# Antibody replacements at a helix and strand face of a bacterial microcompartment protein

A tyrosine on a β-strand, presenting both its ring and its backbone, marked the site addressed here on a bacterial microcompartment protein homohexamer. The binder was an antibody Fv, numbered sequentially along each chain. All structures and changes in binding were predicted, and none was measured.

Target sequence: MVETKGLTAAIEAADAMVKSANVLLVGYERIGSGTVTVIVRGDVGAVKAATDAGAAAARHVGEVKAVRHSPPPYRC

Starting design: VH: EVQLQQSGPELEKPGASVKISCMASGYDFDLGEMNWVKQSNGKSLEWIGNIHPVRGHARYNQKFKDKATLTVDKSSSTAYMQLKSLTSEDSAVYYCARIDLSGPGSSALDYWGQGTSVTVSS VL: DIVMTQSPATLSVTPGDRVSLSCRASQSISSYLHWYQQKSHESPRLLIKYASESVIPSRFSGSGSGSDFTLSINSVEPEDVGVYYCQNHQSLPLTFGSGTKLEIK

A model of the two together, with the target as the first chain:
């Protein structure tokens, strides 16, 4: 996931993510105060590559608040 | 109400090109991913590719990467698919269909265009 | 590419029957599977997403995960005639099964 301030930066991140790695774009989550999260899925390596590329692209347009590489759903 | 309106039927000669349009309404075009599907012989469904509308980045099924080109015109909320070097094997019905990106959950091809028939004569 | 195998190819039923349509993936796709209905001369219509999430309240229900999936029709009606497709959404390319044709005897 890449968390940005505003939709414009989130869209730029999403664009870079799908260009840079074999991931599926899941969607955008608006979590208040103008914060938007871009959600992707794929294998771990692809997700990491995508989130790194997305964060880099978003920083050229706006503010990046957080970058996260979600582990598999927790239930061990 | 989400609607995807496709351009009309095409009759073409081998070797020609055709460009099919898909005009979207009823949702924010930047928050949807446009997909294209080929239906052969009235049954066989094959995914051609998709396009992210903001900067027009497309991803293709390897089978179609040298046949199809996907583009968008954001100002008219319209997606396009161009098919080049037409052969009789390209005769089919072609659909546009969207995936909704406006929420956090995974979505599917929830709205489809009416289809565009392409016939390539010999 | 993930191959989607549907069976049977054709299913002939009587109105009121409960039926099940099978879809099998060539590798695990978790729950990233969707079902579509296509009536004659119409576009495909989304019925079930994510294996079991019904898009509209109806007689259709979905089950399964991993590689084996089922679409169930509780009580078939004449308007259910058409072709049913399952679709992989685990990874690109998106792939469809060859379809199960449902018809009335």
């Amino acid at each position: 996931m890449v968390e940005t301030k505003g939709l414009t930066a989130a869209i730029e991140a999403a664009d870079a993510m799908v260009k840079s790695a074999n991931v599926l774009l899941v969607g955008y989550e608006r979590i208040g105060s103008g914060t938007v999260t871009v959600i992707v899925r794929g294998d771990v390596g692809a997700v990491k590559a995508a989130t790194d590329a997305g964060a880099a692209a978003a920083r050229h347009v706006g503010e990046v608040k957080a970058v996260r590489h979600s582990p598999p759903p927790y239930r061990c | 109400e989400v609607q995807l309106q496709q351009s009309g039927p095409e009759l073409e000669k081998p070797g020609a090109s055709v460009k099919i349009s898909c005009m979207a309404s009823g949702y924010d075009f930047d928050l949807g991913e446009m997909n294209w599907v080929k239906q052969s012989n009235g049954k066989s469904l094959e995914w051609i590719g998709n396009i992210h509308p903001v900067r027009g980045h497309a991803r293709y099924n390897q089978k179609f990467k040298d046949k199809a080109t996907l583009t968008v015109d954001k100002s008219s909320s319209t997606a396009y698919m161009q098919l080049k070097s037409l052969t009789s094997e390209d005769s089919a019905v072609y659909y546009c269909a969207r995936i909704d990106l406006s929420g956090p959950g995974s979505s599917a091809l929830d709205y489809w265009g009416q289809g565009t028939s392409v016939t390539v004569s010999s | 590419d993930i191959v989607m195998t549907q069976s049977p190819a054709t299913l002939s039923v009587t109105p009121g029957d409960r039926v099940s349509l099978s879809c099998r993936a060539s590798q695990s796709i978790s729950s990233y599977l969707h079902w579509y209905q296509q009536k004659s001369h119409e576009s495909p219509r989304l019925l079930i997403k994510y294996a079991s999430e019904s898009v509209i309240p109806s007689r259709f229900s979905g089950s399964g995960s991993g590689s084996d999936f089922t679409l169930s029709i509780n009580s078939v009606e004449p308007e259910d005639v058409g072709v049913y497709y399952c679709q992989n959404h685990q990874s690109l390319p998106l792939t469809f099964g060859s379809g199960t044709k449902l018809e009335i005897k």

In the starting model, heavy-chain CDR-H3 lay along the strand carrying target Tyr28, and CDR-H2 covered the helix spanning target Ile11 to Lys19. The light chain met target Leu24 and Arg41. Each design was made from, and compared with, the current lead, initially this starting sequence.

## 1. Heavy-chain 52 and 55, light-chain 89

Predicted binding by the heavy-chain His52Phe + heavy-chain Arg55Gly + light-chain His89Asp variant trailed that of the current lead. Originally, His52 touched target Ala14 and Asp15, Arg55 formed a salt bridge with target Glu12, and the His89 backbone hydrogen-bonded to target Arg41. The variant could not be placed reliably. Glycine cannot keep the salt bridge, a plausible but unisolated cost.

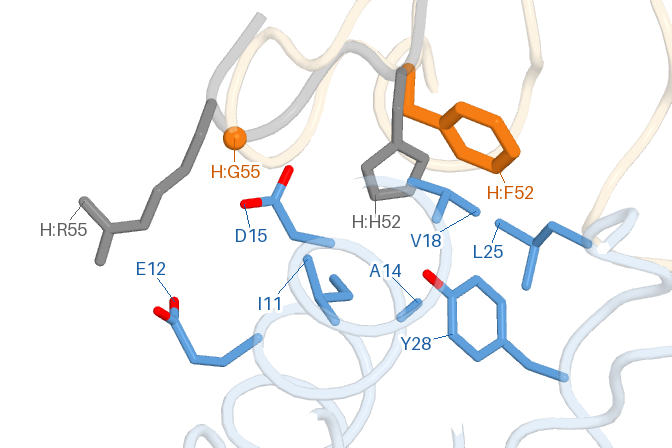
Heavy-chain His52Phe + Arg55Gly, overlaid on the earlier pose near target Glu12, Ala14 and Asp15, with old side chains gray, new ones orange and target residues blue. Each close-up shows one of several predicted models, with close polar atoms joined by dashes; the description keeps to bonds found in a majority of the models.

## 2. Heavy-chain 101, light-chain 32

Following heavy-chain Leu101Phe + light-chain Tyr32Glu, the Fv was expected to bind more weakly. Leu101 had rested against target Leu25, Gly27 and Tyr28, sharing a backbone hydrogen bond with the last, while Tyr32 lay against target Arg41. The new binding geometry was uncertain, and the two replacements could not be judged separately.

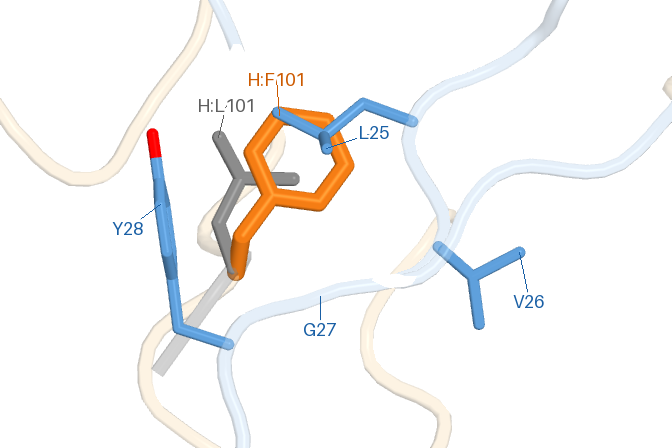
Heavy-chain Leu101Phe beside target Leu25 to Tyr28.

## 3. Light-chain 90

In the model, light-chain Gln90Tyr appeared to leave the Fv no better or worse at binding, and it was not retained. Both residues hydrogen-bonded to target Arg41 through their backbone, which probably made the side chain unimportant to this contact.

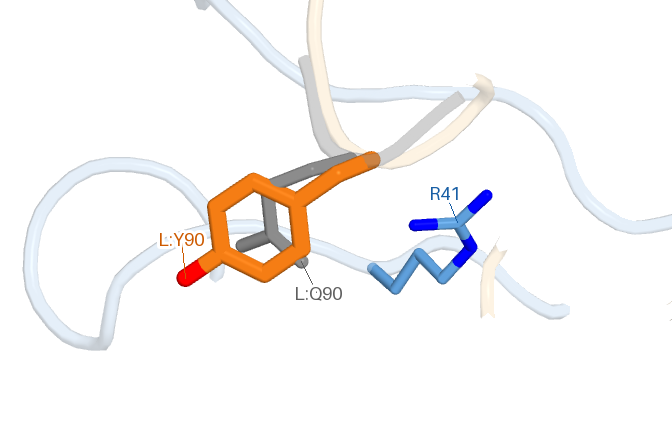
Light-chain Gln90Tyr beside target Arg41.

## 4. Heavy-chain 31, 57 and 101

Modelled binding by the heavy-chain Leu31Glu + His57Thr + Leu101Met variant fell below that of the current lead. Leu31 had contacted target Leu7 and Tyr28, His57 target Lys19, and Leu101 the strand around target Gly27. No dependable pose emerged. Placing a carboxylate against nonpolar side chains may have been costly, although any of the replacements could have contributed.

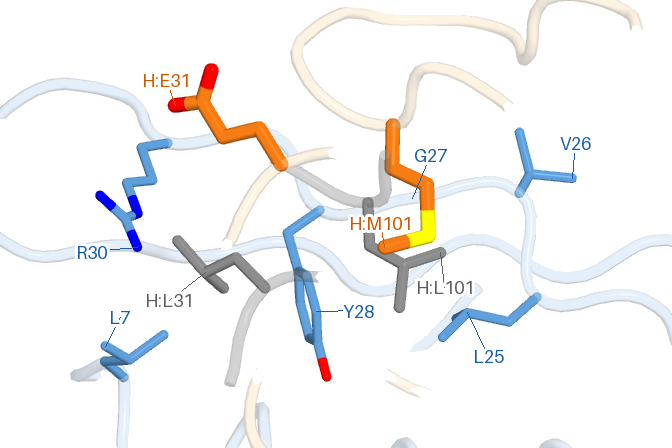
Heavy-chain Leu101Met + Leu31Glu near target Leu7, Leu25 and Tyr28.

## 5. Heavy-chain 33, 55 and 100

After heavy-chain Glu33Val + Arg55His + Asp100Lys, predicted binding was weaker. Glu33 and Asp100 had only grazed target Leu25 and Val26, respectively, whereas Arg55 had paired with target Glu12. Histidine, shorter and mostly neutral, would be a poor substitute in that pair, but the variant's position was too uncertain to confirm this.

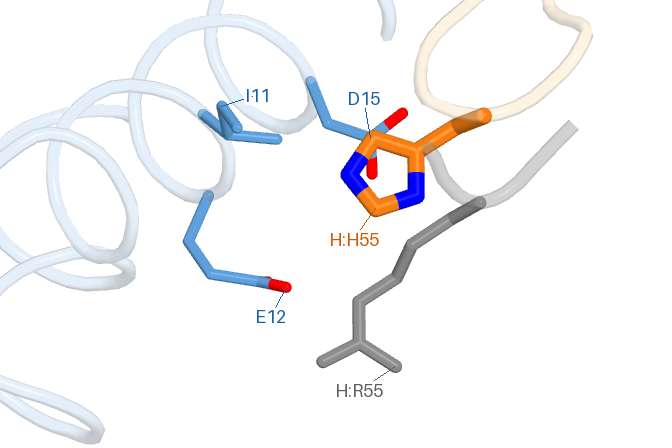
Heavy-chain Arg55His near target Ile11, Glu12 and Asp15.

## 6. Heavy-chain 52

Heavy-chain His52Phe alone appeared to improve binding in the model, and this design became the current lead. Histidine had contacted target Ala14 and Asp15; phenylalanine instead met target Val18 and Leu25, while heavy-chain Arg59 lost its contact with Val18. The nonpolar ring probably suited this hydrophobic patch between helix and strand. The result suggested that the loss in design 1 involved the accompanying replacements.

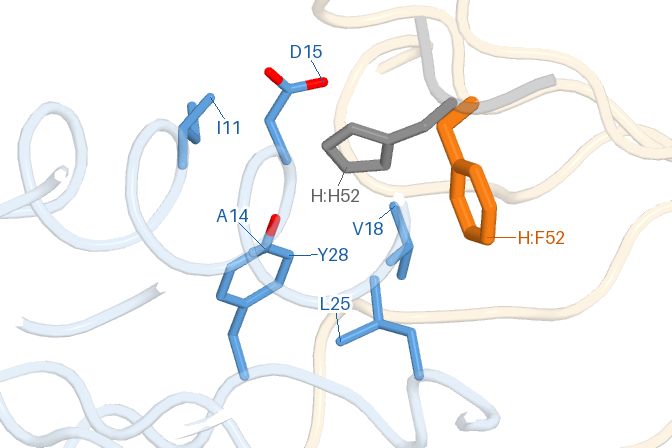
Heavy-chain His52Phe among target Ala14, Asp15, Val18 and Leu25.

## 7. Heavy-chain 55 and 104

Computed binding by the heavy-chain Arg55Lys + Pro104Leu variant surpassed that of the current lead, and both replacements were carried forward. Lysine preserved the salt bridge to target Glu12 and the contact with Asp15. Leucine kept proline's contact with target Glu29 and also reached Ile39, plausibly burying more nonpolar surface. A salt bridge also appeared between light-chain Glu53 and target Arg75. This design alone could not apportion the gain.

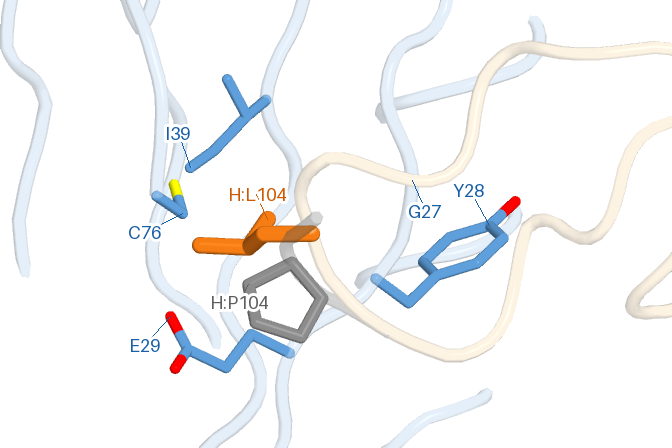
Heavy-chain Pro104Leu near target Tyr28, Glu29 and Ile39.

## 8. Light-chain 31 and 52

Following light-chain Ser31Asn + Ser52Ala, the Fv was predicted to bind about as strongly as before, and the current lead stood. The serines had hydrogen-bonded to target Tyr74 and Arg75, respectively. Neither new residue held a steady contact, and the salt bridge from light-chain Glu53 to target Arg75 also disappeared. These polar contacts near the target's C-terminus therefore seemed to contribute little.

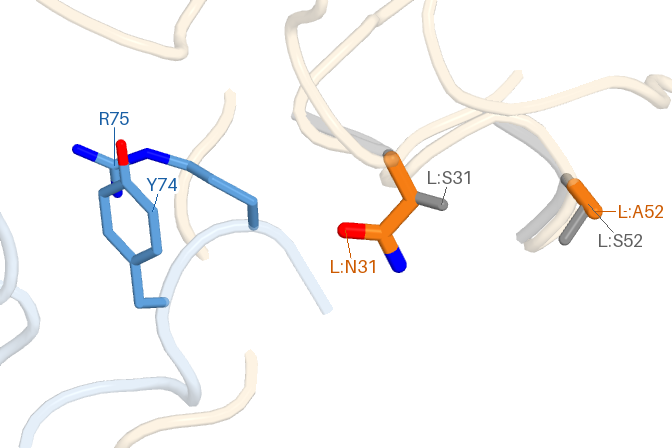
Light-chain Ser31Asn + Ser52Ala near target Tyr74 and Arg75.

## 9. Heavy-chain 102, 105 and 107

In the model, heavy-chain Ser102Asp + Gly105Arg + Ser107Gln left the Fv much better at binding, making this design the current lead. Ser102 had only brushed target Tyr28, whereas aspartate formed a salt bridge with target Arg30. Gln107 settled against target Val26, which serine had scarcely reached. Position 105 had no stable target contact before or after, and the light-chain Glu53 bridge to target Arg75 was lost. The new charge pair and closer packing were plausible causes, but neither was isolated.

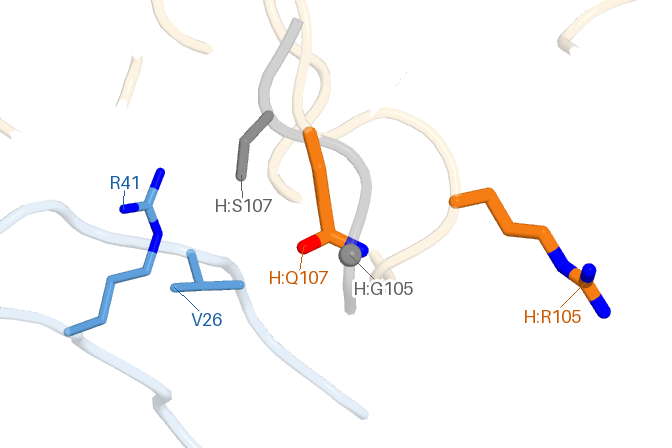
Heavy-chain Ser107Gln + Gly105Arg with target Val26 and Arg41.

## 10. Heavy-chain 54

Predicted binding by the heavy-chain Val54Ile variant resembled that of the current lead, so valine stayed. Both branched side chains lay against target Ile11, and heavy-chain Leu31 lost contact with target Tyr28 in the variant. The extra carbon appeared to offer no net benefit.

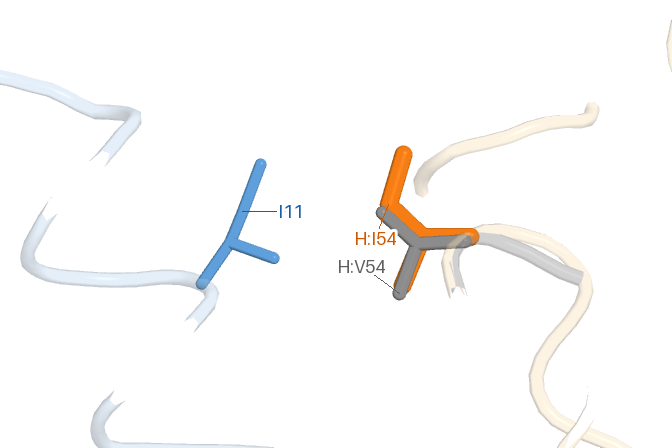
Heavy-chain Val54Ile beside target Ile11.

## 11. Heavy-chain 55, 101 and 103

With heavy-chain Lys55Arg + Leu101Pro + Gly103Ser, expected binding was far weaker. Arginine kept the salt bridge to target Glu12, but Pro101 and Ser103 only skimmed the strand, and the backbone hydrogen bonds from both positions to target Tyr28 were gone. Heavy-chain Phe52 also left target Leu25 for Ala14 and Asp15, and heavy-chain Leu104 lost target Val26.

Proline lacks an amide hydrogen and restricts the backbone, while serine cannot easily adopt every glycine conformation. Either could have disrupted the strand pairing, which a new backbone bond from heavy-chain Leu31 to target Tyr28 apparently did not replace.

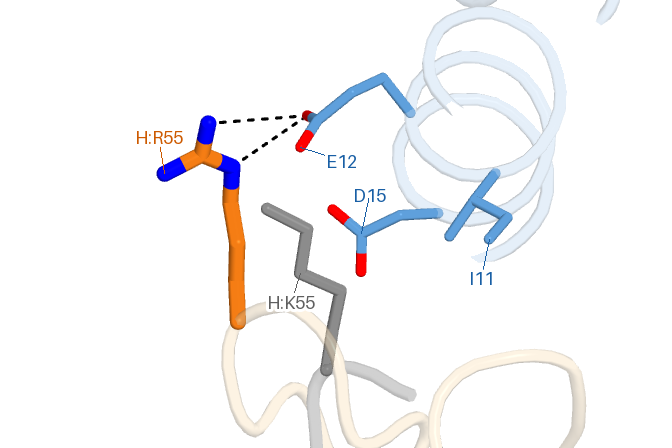
Heavy-chain Lys55Arg near target Ile11, Glu12 and Asp15.

## 12. Heavy-chain 52 and 101, light-chain 32

Heavy-chain Phe52Asn + heavy-chain Leu101Ile + light-chain Tyr32Asp appeared to leave the Fv much worse at binding in the model. The design removed one ring from target Val18 and Leu25 and another from target Arg41, and introduced β-branching beside the target strand. Lost hydrophobic packing was a reasonable explanation, but no trustworthy pose was available to check it.

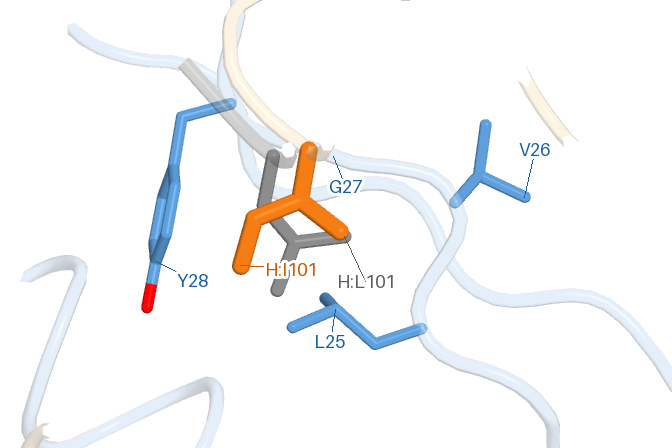
Heavy-chain Leu101Ile beside target Leu25 to Tyr28.

## 13. Heavy-chain 104

Modelled binding by the heavy-chain Leu104Pro variant fell far behind that of the current lead. Leucine by now covered target Val26, Gly27, Glu29 and Ile39, of which proline retained only Glu29. A regained backbone bond from light-chain Gln90 to target Arg41 did not compensate. This reversion isolated the value of Leu104, probably its reach across the nonpolar face of the sheet.

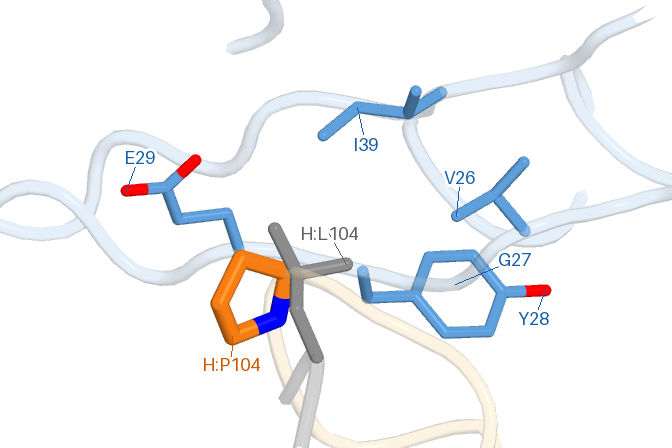
Heavy-chain Leu104Pro near target Val26, Gly27, Glu29 and Ile39.

## 14. Heavy-chain 101

Following heavy-chain Leu101Phe alone, the Fv was predicted to bind much more weakly. Phenylalanine kept leucine's contacts with target Leu25, Gly27 and Tyr28, including the backbone hydrogen bond, and added Val26. The contacts thus did not explain the loss, although a rigid ring may have fitted this space less well than leucine.

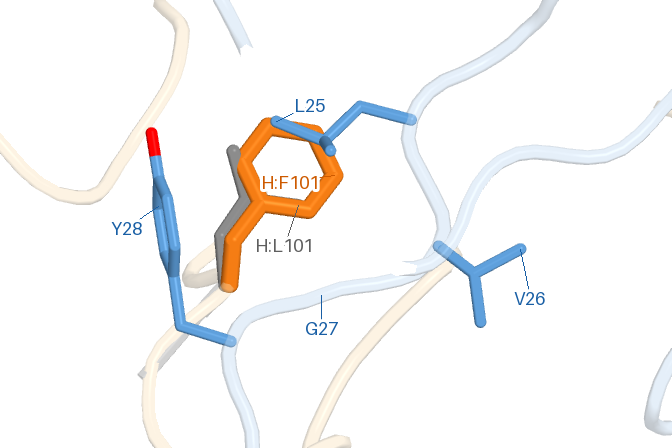
Heavy-chain Leu101Phe against target Leu25, Val26, Gly27 and Tyr28.

## 15. Heavy-chain 55

Heavy-chain Lys55Arg alone made little apparent difference to modelled binding, and lysine was kept. Arginine formed salt bridges with both target Glu12 and Asp15 but gave up lysine's contact with target Ile11. Either long, positive side chain seemed adequate. This pointed to Pro104Leu for the gain in design 7, and to the CDR-H3 replacements for the loss in design 11.

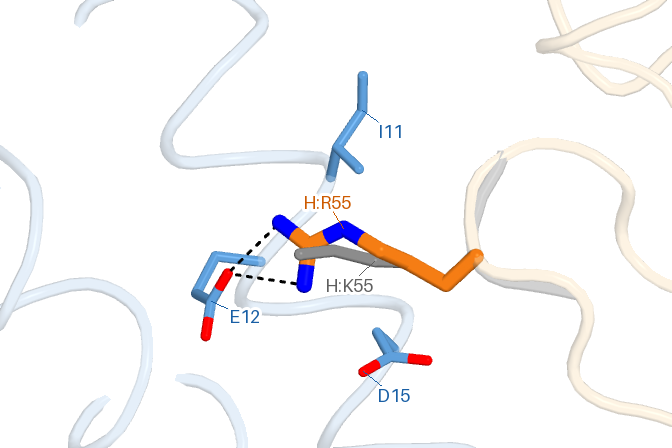
Heavy-chain Lys55Arg beside target Ile11, Glu12 and Asp15.

## 16. Heavy-chain 55, light-chain 50

Computed binding by the heavy-chain Lys55Asp + light-chain Tyr50Ala variant trailed that of the current lead by a wide margin. Aspartate lost the bridge to target Glu12 and sat close to the like-charged Asp15, although it paired with target Lys19. Alanine gave up a marginal contact with target Arg41, to which heavy-chain Gln107 gained a hydrogen bond. Charge reversal at the acidic patch seemed the likelier cause, but was not tested alone.

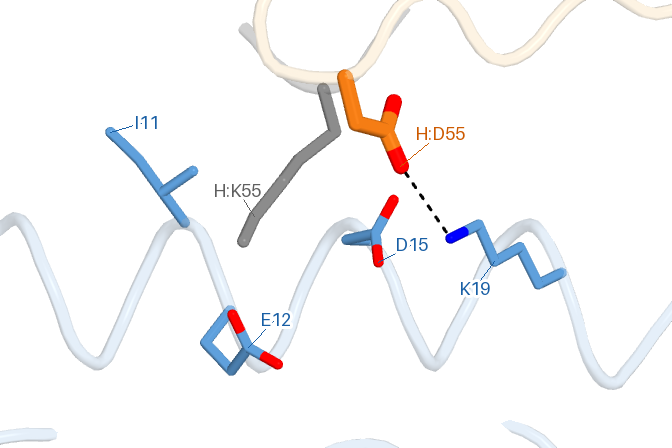
Heavy-chain Lys55Asp near target Glu12, Asp15 and Lys19.

## 17. Heavy-chain 59 and 104, light-chain 32

After heavy-chain Arg59Ser + heavy-chain Leu104Thr + light-chain Tyr32His, predicted binding dropped sharply. Serine lost arginine's hydrogen bond to the backbone of target Val23. Threonine still touched target Val26, Gly27 and Ile39 and hydrogen-bonded to Glu29, while histidine stayed against target Arg41 and added a hydrogen bond. Further bonds appeared from heavy-chain Gln107 to the target Leu25 backbone and from the light-chain Gln90 backbone to target Arg41. These polar gains apparently did not offset the lost Arg59 bond or reduced hydrophobic bulk, whose effects were not separated.

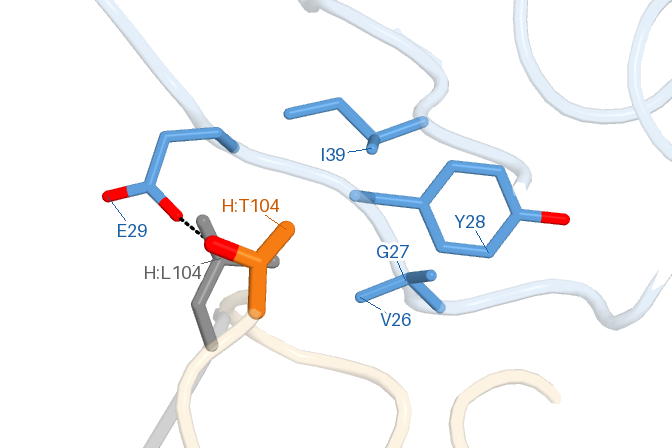
Heavy-chain Leu104Thr near target Val26, Glu29 and Ile39.

## 18. Heavy-chain 31, 32 and 34

In the model, heavy-chain Leu31Phe + Gly32Ala + Met34Phe appeared to leave the Fv worse at binding. Phe31 kept leucine's contact with target Tyr28 but exchanged Ile11 for Leu7, and the light-chain Gln90 backbone bond to target Arg41 returned. Positions 32 and 34 made no lasting target contact in either design. The contacts gave no clear explanation; the larger residues may have reshaped CDR-H1.

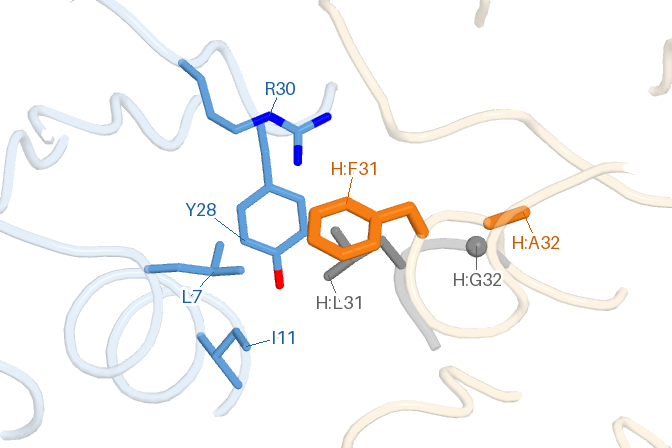
Heavy-chain Leu31Phe + Gly32Ala near target Leu7, Ile11 and Tyr28.

## The final design and the target's preferences

Design 9 was the best overall, carrying heavy-chain His52Phe + Arg55Lys + Ser102Asp + Pro104Leu + Gly105Arg + Ser107Gln and an unchanged light chain. Its interface was modelled with confidence, and its predicted binding far exceeded that of the starting design.

Final design: VH: EVQLQQSGPELEKPGASVKISCMASGYDFDLGEMNWVKQSNGKSLEWIGNIFPVKGHARYNQKFKDKATLTVDKSSSTAYMQLKSLTSEDSAVYYCARIDLDGLRSQALDYWGQGTSVTVSS VL: DIVMTQSPATLSVTPGDRVSLSCRASQSISSYLHWYQQKSHESPRLLIKYASESVIPSRFSGSGSGSDFTLSINSVEPEDVGVYYCQNHQSLPLTFGSGTKLEIK

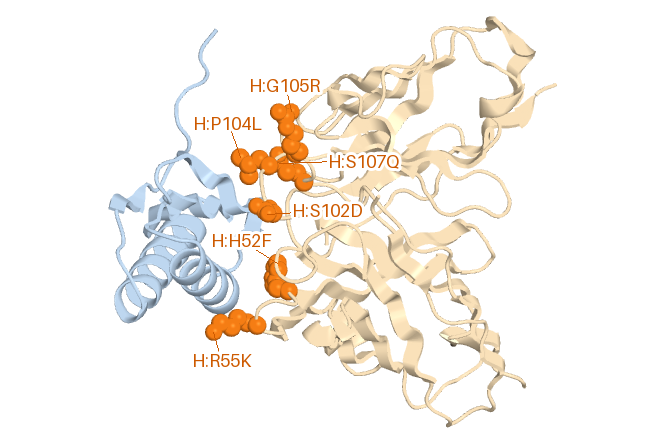
The final complex, with the target pale blue, the binder pale orange and side chains that differ from the start shown as orange spheres.

The predictions favored a CDR-H3 that paired with the backbone of target Tyr28 through heavy-chain Leu101 and Gly103, with heavy-chain Leu104 reaching target Val26 and Ile39. Heavy-chain Asp102 opposite target Arg30 and Gln107 against target Val26 were supported only as a group with heavy-chain Arg105. Toward the helix, the predictions favored a nonpolar ring at heavy-chain 52 for target Val18 and Leu25, lysine or arginine at heavy-chain 55 for target Glu12 and Asp15, and valine or isoleucine at heavy-chain 54 for target Ile11. Light-chain contacts with target Tyr74 and Arg75 appeared dispensable.

Single replacements argued against phenylalanine at heavy-chain 101 and proline at heavy-chain 104. Combined designs, less decisively, argued against removing the positive charge at heavy-chain 55, disturbing the backbone at heavy-chain 101 and 103, or replacing heavy-chain Leu31, heavy-chain Arg59 or light-chain Tyr32. Overall, the models favored intact strand pairing, well-fitted hydrophobic side chains and complementary charges over simply adding contacts.